The target was an integron-associated effector binding protein domain-containing protein from Pasteurellaceae, possibly a single domain of it.

Target sequence: MKLYPIITKTFDQTATGEDFQQLWQSVELPENSQCYGVYFNYQDNGNRYEFAIATETPNDNAPIVLDDLTWYEKFSTKVEHLGETWDTICRKGKQGLLRRAFTVDFEQYQPDGRVDVFVSIVAHC

Starting nanobody, numbered sequentially along the chain: EVQLVESGGGVVQPGGSLRLSCAASGSTFSLSTMAWYRQAPGKQRELVALITATRDIKSADSVKGRFTISRVNAKDTVYLQMNSLRPEDTALYYCYMERYYGFHSADYWGQGTLVTVSS

Modelled complex:
Amino acid sequence: MKLYPIITKTFDQTATGEDFQQLWQSVELPENSQCYGVYFNYQDNGNRYEFAIATETPNDNAPIVLDDLTWYEKFSTKVEHLGETWDTICRKGKQGLLRRAFTVDFEQYQPDGRVDVFVSIVAHC
Amino acid sequence: EVQLVESGGGVVQPGGSLRLSCAASGSTFSLSTMAWYRQAPGKQRELVALITATRDIKSADSVKGRFTISRVNAKDTVYLQMNSLRPEDTALYYCYMERYYGFHSADYWGQGTLVTVSS
């Protein structure tokens, strides 16, 4: 599938909730489009990355292409628990319980407040 | 900017009913938890009821069975139906929104609408 960024910003360890709030507030999302938060171009051992707010609606920006989700772990949650979900993902990653690949990770927002978090994992047999 | 505007407050006799409304603007309403809080004179602000983005509901024990929270996302509006009102329900009622921005959130408060229950 192809995800078309509306806006992209680089974040590092100094990023705050206010920085994310301002980014989300700067975007007029289409009412009929699936919304995504996309984390990509990870650097500095995952501490620096690009974040895009994206939809499946084509635009003039280069798409982020996700051809195969076989090597992904899916975490289904509610938007009100998304912070806790990311805390769990990060903790498991640091503990070696989740073998994160740090390729492209994304949040898929549903209209009813459910969110699926897709975390890239290291391919294995 | 997010704005919350409450309405529906007023004076009512014990046993009466009121319906509070809170209209939200400037945000994606569906990505929020909405709530009603109240503050009586000399008391701390307390949760009355909340409804999450996924429609999970929590109410204070003192209002269970009497107050019903609901939301209509198409109208960007949350409601509080208040039945069997008692003098101890007299308070300034505030609309509250926790709006989610990815894995972060921000809190927004309305200005309040006064509910007075007296004969």

All complexes described here were computer models, and every binding outcome was a prediction drawn from them rather than a measurement.

The first variant was T28I+F103M. The binder's T28, in CDR1, had no steady partner, while F103, in CDR3, lay against target F20, Y39, L82 and W86. The pair was predicted to strengthen binding and became the template. I28 reached target L29, and M103 kept Y39, L82 and W86 but left F20. Isoleucine added nonpolar surface, and flexible methionine may have fitted its hydrophobic surroundings more easily than a rigid ring, though this comparison could not divide the credit.

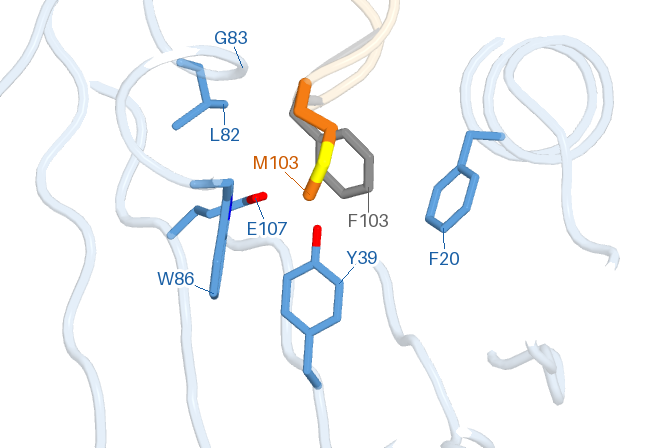
F103M near target F20, Y39, L82 and W86, with the old side chain gray, the new one orange and target residues blue. In every panel, a dashed line is a polar contact in that particular model; a bond that most other predictions lack is treated as absent in the text.

G102I+A106Y enlarged two small CDR3 residues. G102 had only grazed target W24, L82, E107 and Y109, and A106 had brushed Q21. This variant underperformed badly in silico and yielded no reliable binding arrangement. Either larger side chain could have crowded the interface, so the template was kept.

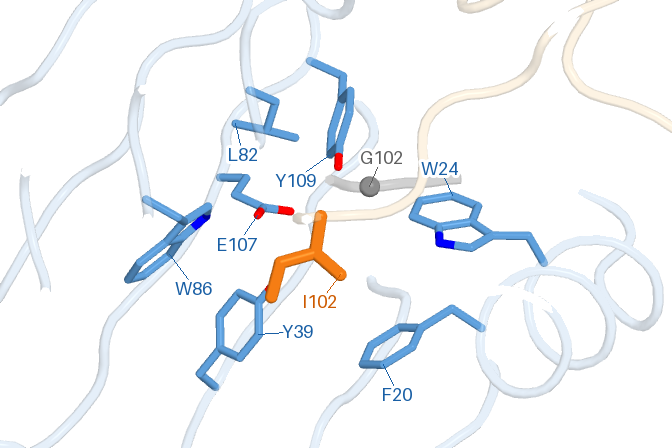
G102I with target W24, L82, E107 and Y109.

In CDR2, T52P replaced a threonine that rested against target E80 and hydrogen-bonded to it. Binding was predicted to weaken, and the complex could not be modeled with confidence. Proline has no hydrogen bond donor to offer a carboxylate and also restricts the backbone, either of which could have mattered. T52 stayed.

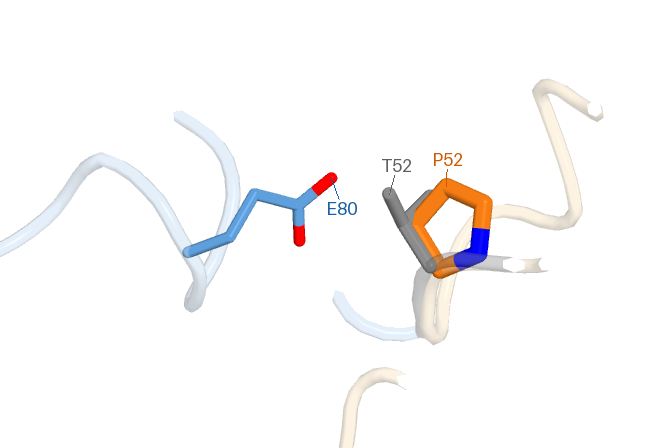
T52P beside target E80.

G102E changed only the binder glycine that skimmed target W24, L82, E107 and Y109. It was predicted to weaken binding sharply and was dropped. No dependable placement emerged, but a carboxylate would plausibly be unwelcome among nonpolar side chains and near the acidic E107. The loop may also have needed glycine's backbone freedom.

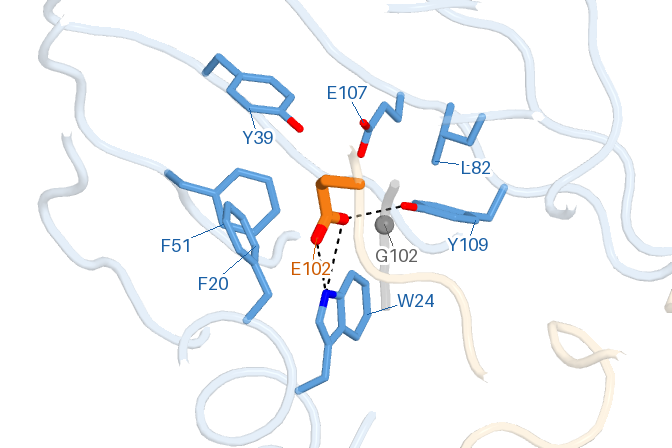
G102E with target W24, L82, E107 and Y109.

T54L acted on another CDR2 threonine, which touched target K78 and G113 and hydrogen-bonded to E80. The variant fell far below the template in silico, without a trustworthy model of the complex. Leucine is larger and lacks a hydroxyl, so it probably suited this charged patch poorly. The threonine was retained.

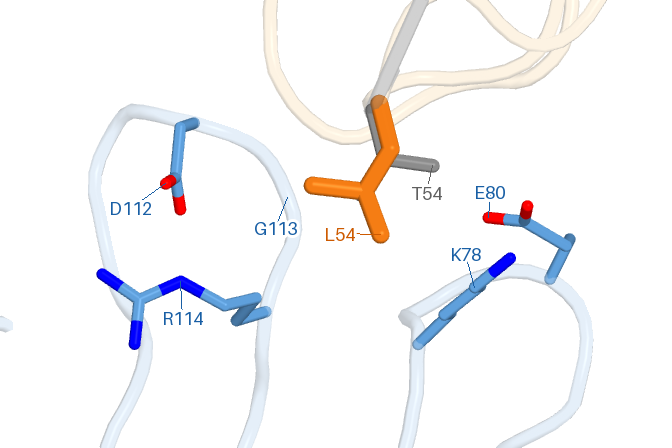
T54L among target K78, E80 and G113.

M103F restored the original phenylalanine in place of the methionine lying against target Y39, L82 and W86, while leaving I28 in the binder. It underperformed in silico, and its placement was uncertain. This isolated position 103 and showed that methionine was preferred alongside I28, so M103 remained. The contacts did not explain the uncertainty, since phenylalanine had been accommodated in the starting design.

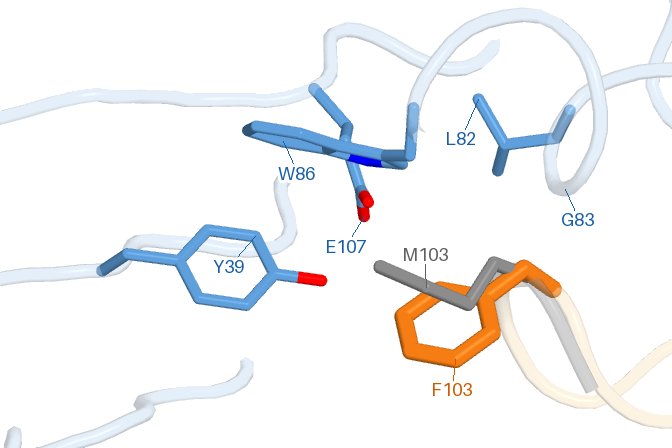
M103F near target Y39, L82 and W86.

Y101R+Y108H replaced two CDR3 tyrosines. Y101 had leaned on target Q21, W24 and Q25, with a hydrogen bond to Q25, and Y108 had hydrogen-bonded to Q21. Predicted binding weakened greatly, and the pair was discarded. No credible arrangement was found. Trading a ring beside W24 for a charged chain may have been costly, but the shorter residue at 108 could also have contributed.

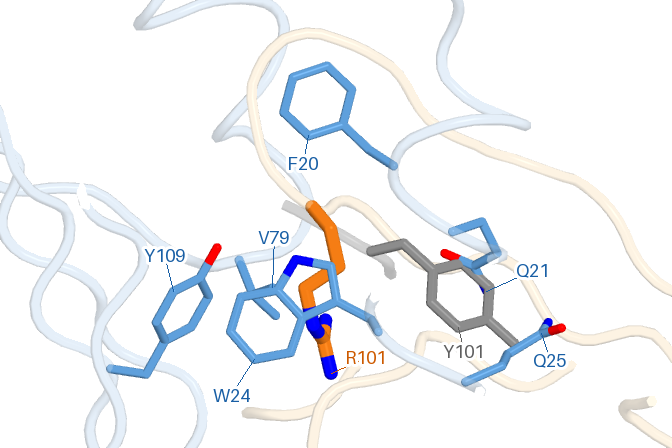
Y101R with target Q21, W24 and Q25.

S30R lengthened a CDR1 residue that made only glancing contact with target P111. The replacement outperformed the template in silico and was carried forward. R30 settled against P111, probably because the long aliphatic stem of arginine could reach a proline ring that serine had left mostly uncovered.

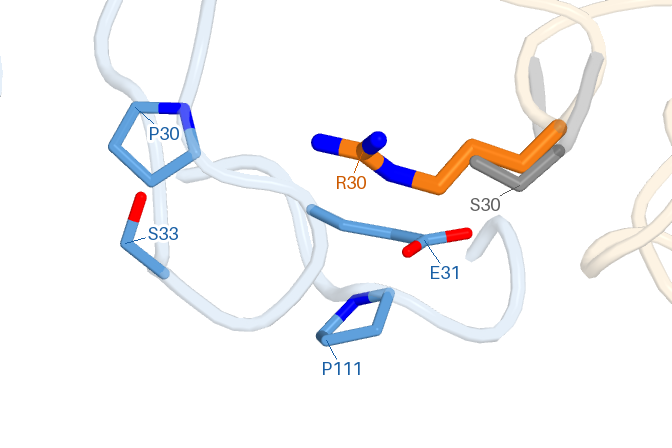
S30R near target P30, E31 and P111.

Y101F removed the hydroxyl from the binder tyrosine, which in this template lay along target F20, Q21, W24 and Q25. It was predicted to strengthen binding substantially and became the new template. F101 kept F20, Q21 and W24 and exchanged Q25 for G17. Elsewhere, the backbones of binder E1 and G26 formed hydrogen bonds to target Q25 and Q21, respectively, and binder V2 met Q21. In return, I28 left target L29, H104 left G17, and Y108 lost its bond to Q21. A purely nonpolar ring may have seated better beside F20 and W24, letting the nanobody's N-terminus and CDR1 engage the same helix.

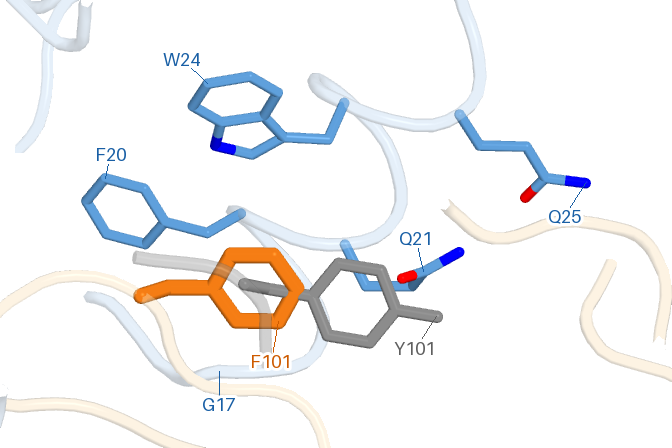
Y101F with target G17, F20, Q21, W24 and Q25.

R30F+L31G altered neighboring CDR1 positions. By now R30 touched target E31 and P111 and hydrogen-bonded to the backbone of P30 and E31, while L31 rested on Y109. The variant underperformed by a wide margin in silico and was set aside. F30 turned to Y109, G31 scarcely reached V79, and binder G26 and S27 lost their hydrogen bonds to Q21. The new ring apparently could not compensate for losing both arginine's donors and leucine's bulk, though their separate costs were unresolved.

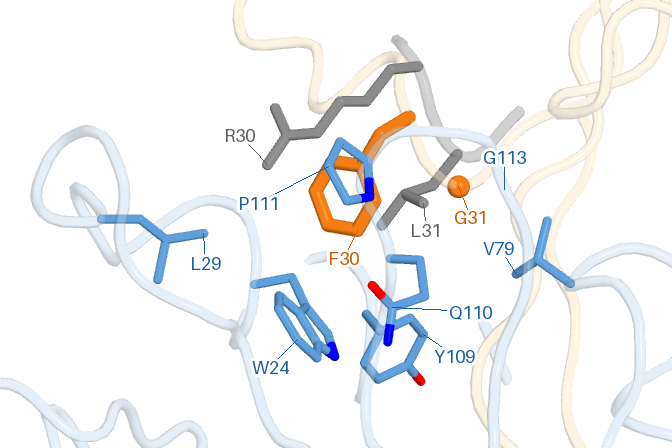
R30F+L31G with target V79, Y109 and P111.

In I28G+T52W, the outgoing isoleucine had been touching target W24, and the outgoing threonine had been hydrogen-bonded to E80. A large weakening of binding was predicted, and the template stood. G28 had no lasting contact, and W52 lay against E80 without the hydrogen bond. The binder shifted, gaining bonds from S27 and R30 to the target backbone and a contact between F101 and Q25, but losing the hold of E1, V2 and G26 on the glutamine-bearing helix. Either the missing bulk at 28 or the added bulk at 52 could have displaced it.

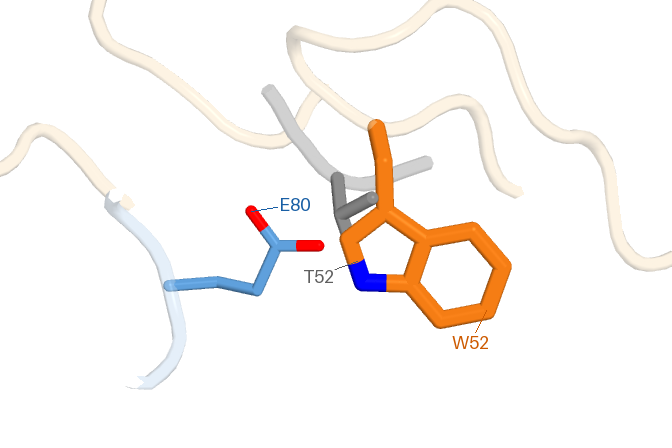
T52W beside target E80.

L31K+T54W exchanged the leucine resting on target Y109 and the threonine bonded to E80 beside K78 and G113. This pair also underperformed heavily in silico and was not kept. The model gave no secure placement. As with T54L, position 54 had lost its hydroxyl and grown, but the new charge at 31 was an equally possible cause.

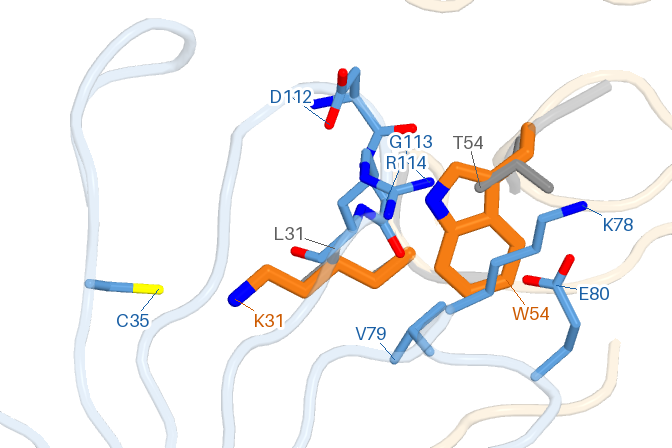
T54W+L31K laid onto the earlier design's pose, with target K78, V79, E80 and G113.

F101W enlarged the binder ring that sat against target G17, F20, Q21 and W24. Binding was predicted to weaken severely, with no convincing complex, so F101 stayed. Since phenylalanine had also surpassed tyrosine, the site seemed to favor a compact ring without polar groups. Aromatic character alone was not enough.

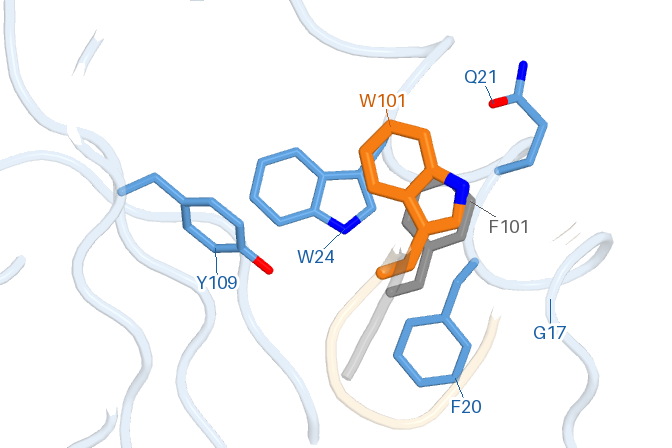
F101W with target G17, F20, Q21 and W24.

H104Q replaced the CDR3 histidine that touched target T16 and F20. The variant underperformed markedly in silico and was rejected. Q104 touched G17 instead, and the binder moved. I28, F101 and M103 picked up target L29, Q25 and L82, respectively, while the contacts of E1, V2 and G26 disappeared. Histidine's flat ring may have braced the loop against F20 in a way that flexible glutamine could not.

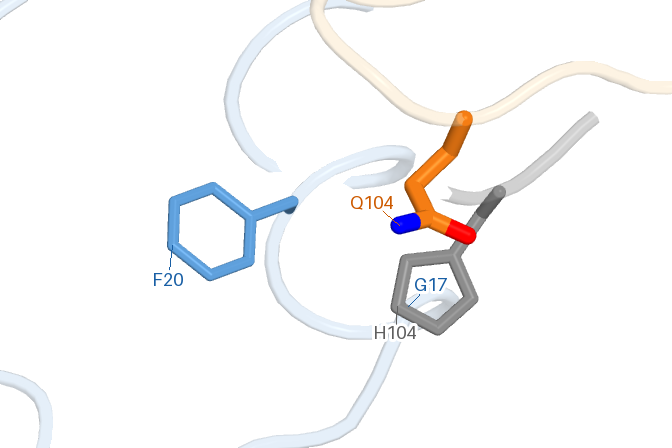
H104Q with target G17 and F20, the old binder laid onto the new pose.

L31K was then tried alone, again replacing the leucine against target Y109. It was predicted to weaken binding greatly, and L31 was retained. K31 touched both V79 and Y109, and new contacts included a salt bridge between binder R30 and target E31. However, G26 and S27 lost their bonds to Q21, and I28 left W24. A charged residue in this nonpolar spot probably disturbed the seating of CDR1, which the new salt bridge did not make up for.

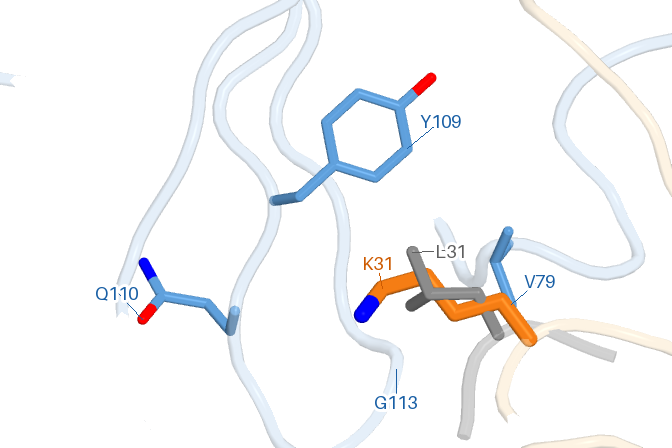
L31K with target V79 and Y109.

A106E put an acid in place of the CDR3 alanine, which now sat against target G17. In silico it underperformed the template by a long way and was abandoned. E106 lay against Q21, and the surrounding contacts changed much as they had with H104Q, including the loss of those made by E1, V2 and G26. Glutamate was probably too long and polar for the close approach to G17, and nearby target E18 may have repelled it.

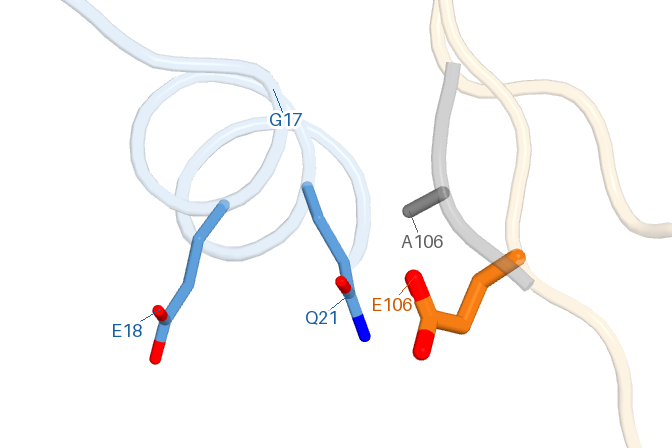
A106E with target G17, E18 and Q21.

Y100V+G102F redistributed bulk within CDR3. Y100 had covered target V79 and E80, and G102 had formed a backbone-to-backbone hydrogen bond with G83. The combination was predicted to weaken binding and was not adopted. V100 touched L82, and F102 reached Y39, Y49 and W86, but the G83 bond was gone. So were the hydrogen bonds of binder E1 and S27 and the contact of R30 with P111. A large residue could evidently be accommodated at 102 in this combination, but its aromatic contacts apparently did not repay the losses.

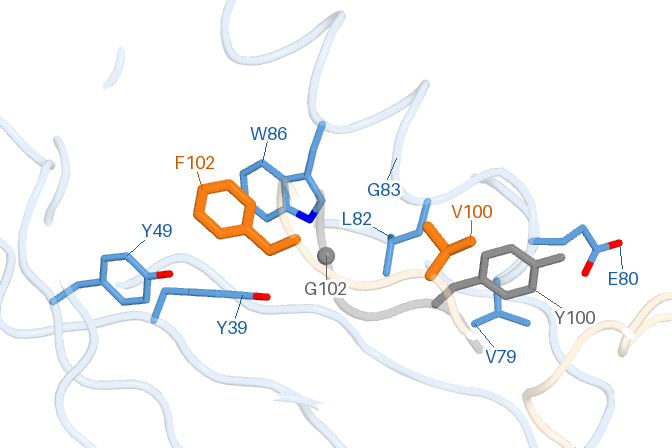
Y100V+G102F with target Y39, Y49, V79, E80, L82 and W86.

A106S added just a hydroxyl to the binder alanine against target G17. Predicted binding weakened sharply, and the template was unchanged. S106 hydrogen-bonded to Q21 in place of the G17 contact. Together with A106E, this suggested a preference for a small nonpolar residue, although the contacts did not explain why so modest a change cost so much.

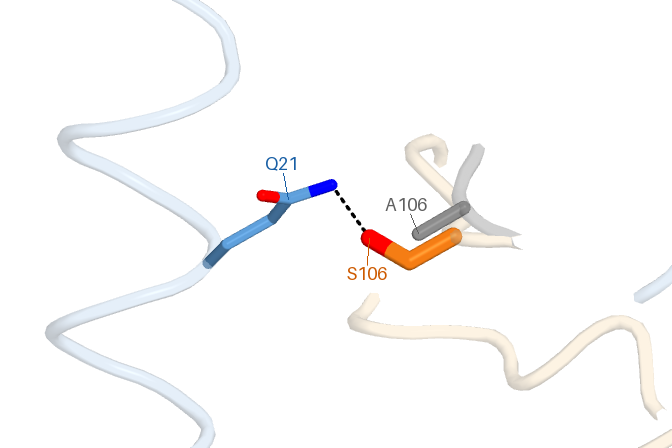
A106S with target Q21, the old binder laid onto the new pose.

The best design overall carried T28I+S30R+Y101F+F103M. It far outperformed the starting nanobody in silico, and its interface was modeled with confidence.

Final sequence: EVQLVESGGGVVQPGGSLRLSCAASGSIFRLSTMAWYRQAPGKQRELVALITATRDIKSADSVKGRFTISRVNAKDTVYLQMNSLRPEDTALYYCYMERYFGMHSADYWGQGTLVTVSS

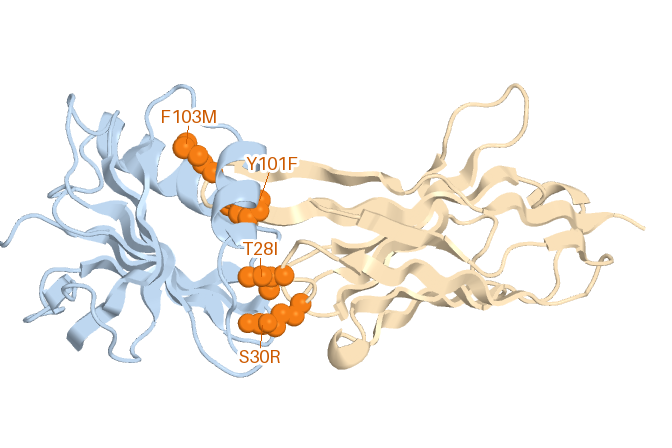
The whole final complex, with the target pale blue, the binder pale orange and side chains that differ from the start as orange spheres.

The predictions favored a binder that fitted closely along the target helix running from G17 to Q25. This called for phenylalanine at binder position 101 against F20 and W24, histidine at 104 against T16 and F20, and alanine at 106 against G17. Binder E1, V2, G26 and S27 engaged the helix's glutamines, and several poorer variants lost some of those contacts even while gaining others. Nearby, the models preferred methionine at 103 against target W86 and retained glycine at 102, bonded through its backbone to G83.

In CDR1, the favored design placed aliphatic residues, I28 and L31, against target W24 and Y109, with arginine at 30 reaching P111 and the backbone of P30 and E31. In CDR2, it kept small hydroxyl-bearing residues, T52 and T54, at target E80, beside a salt bridge from binder D56 to K78. D56 was never varied, and I28, Y100 and Y108 were changed only in pairs, so their individual importance was less certain.

The predictions argued against charge at binder positions 31, 102 and 106, a hydroxyl or larger ring at 101, even a small polar residue at 106, and loss of the threonines facing E80. They favored side chains matched in size and polarity to their own patch, leaving the rest of the interface well seated.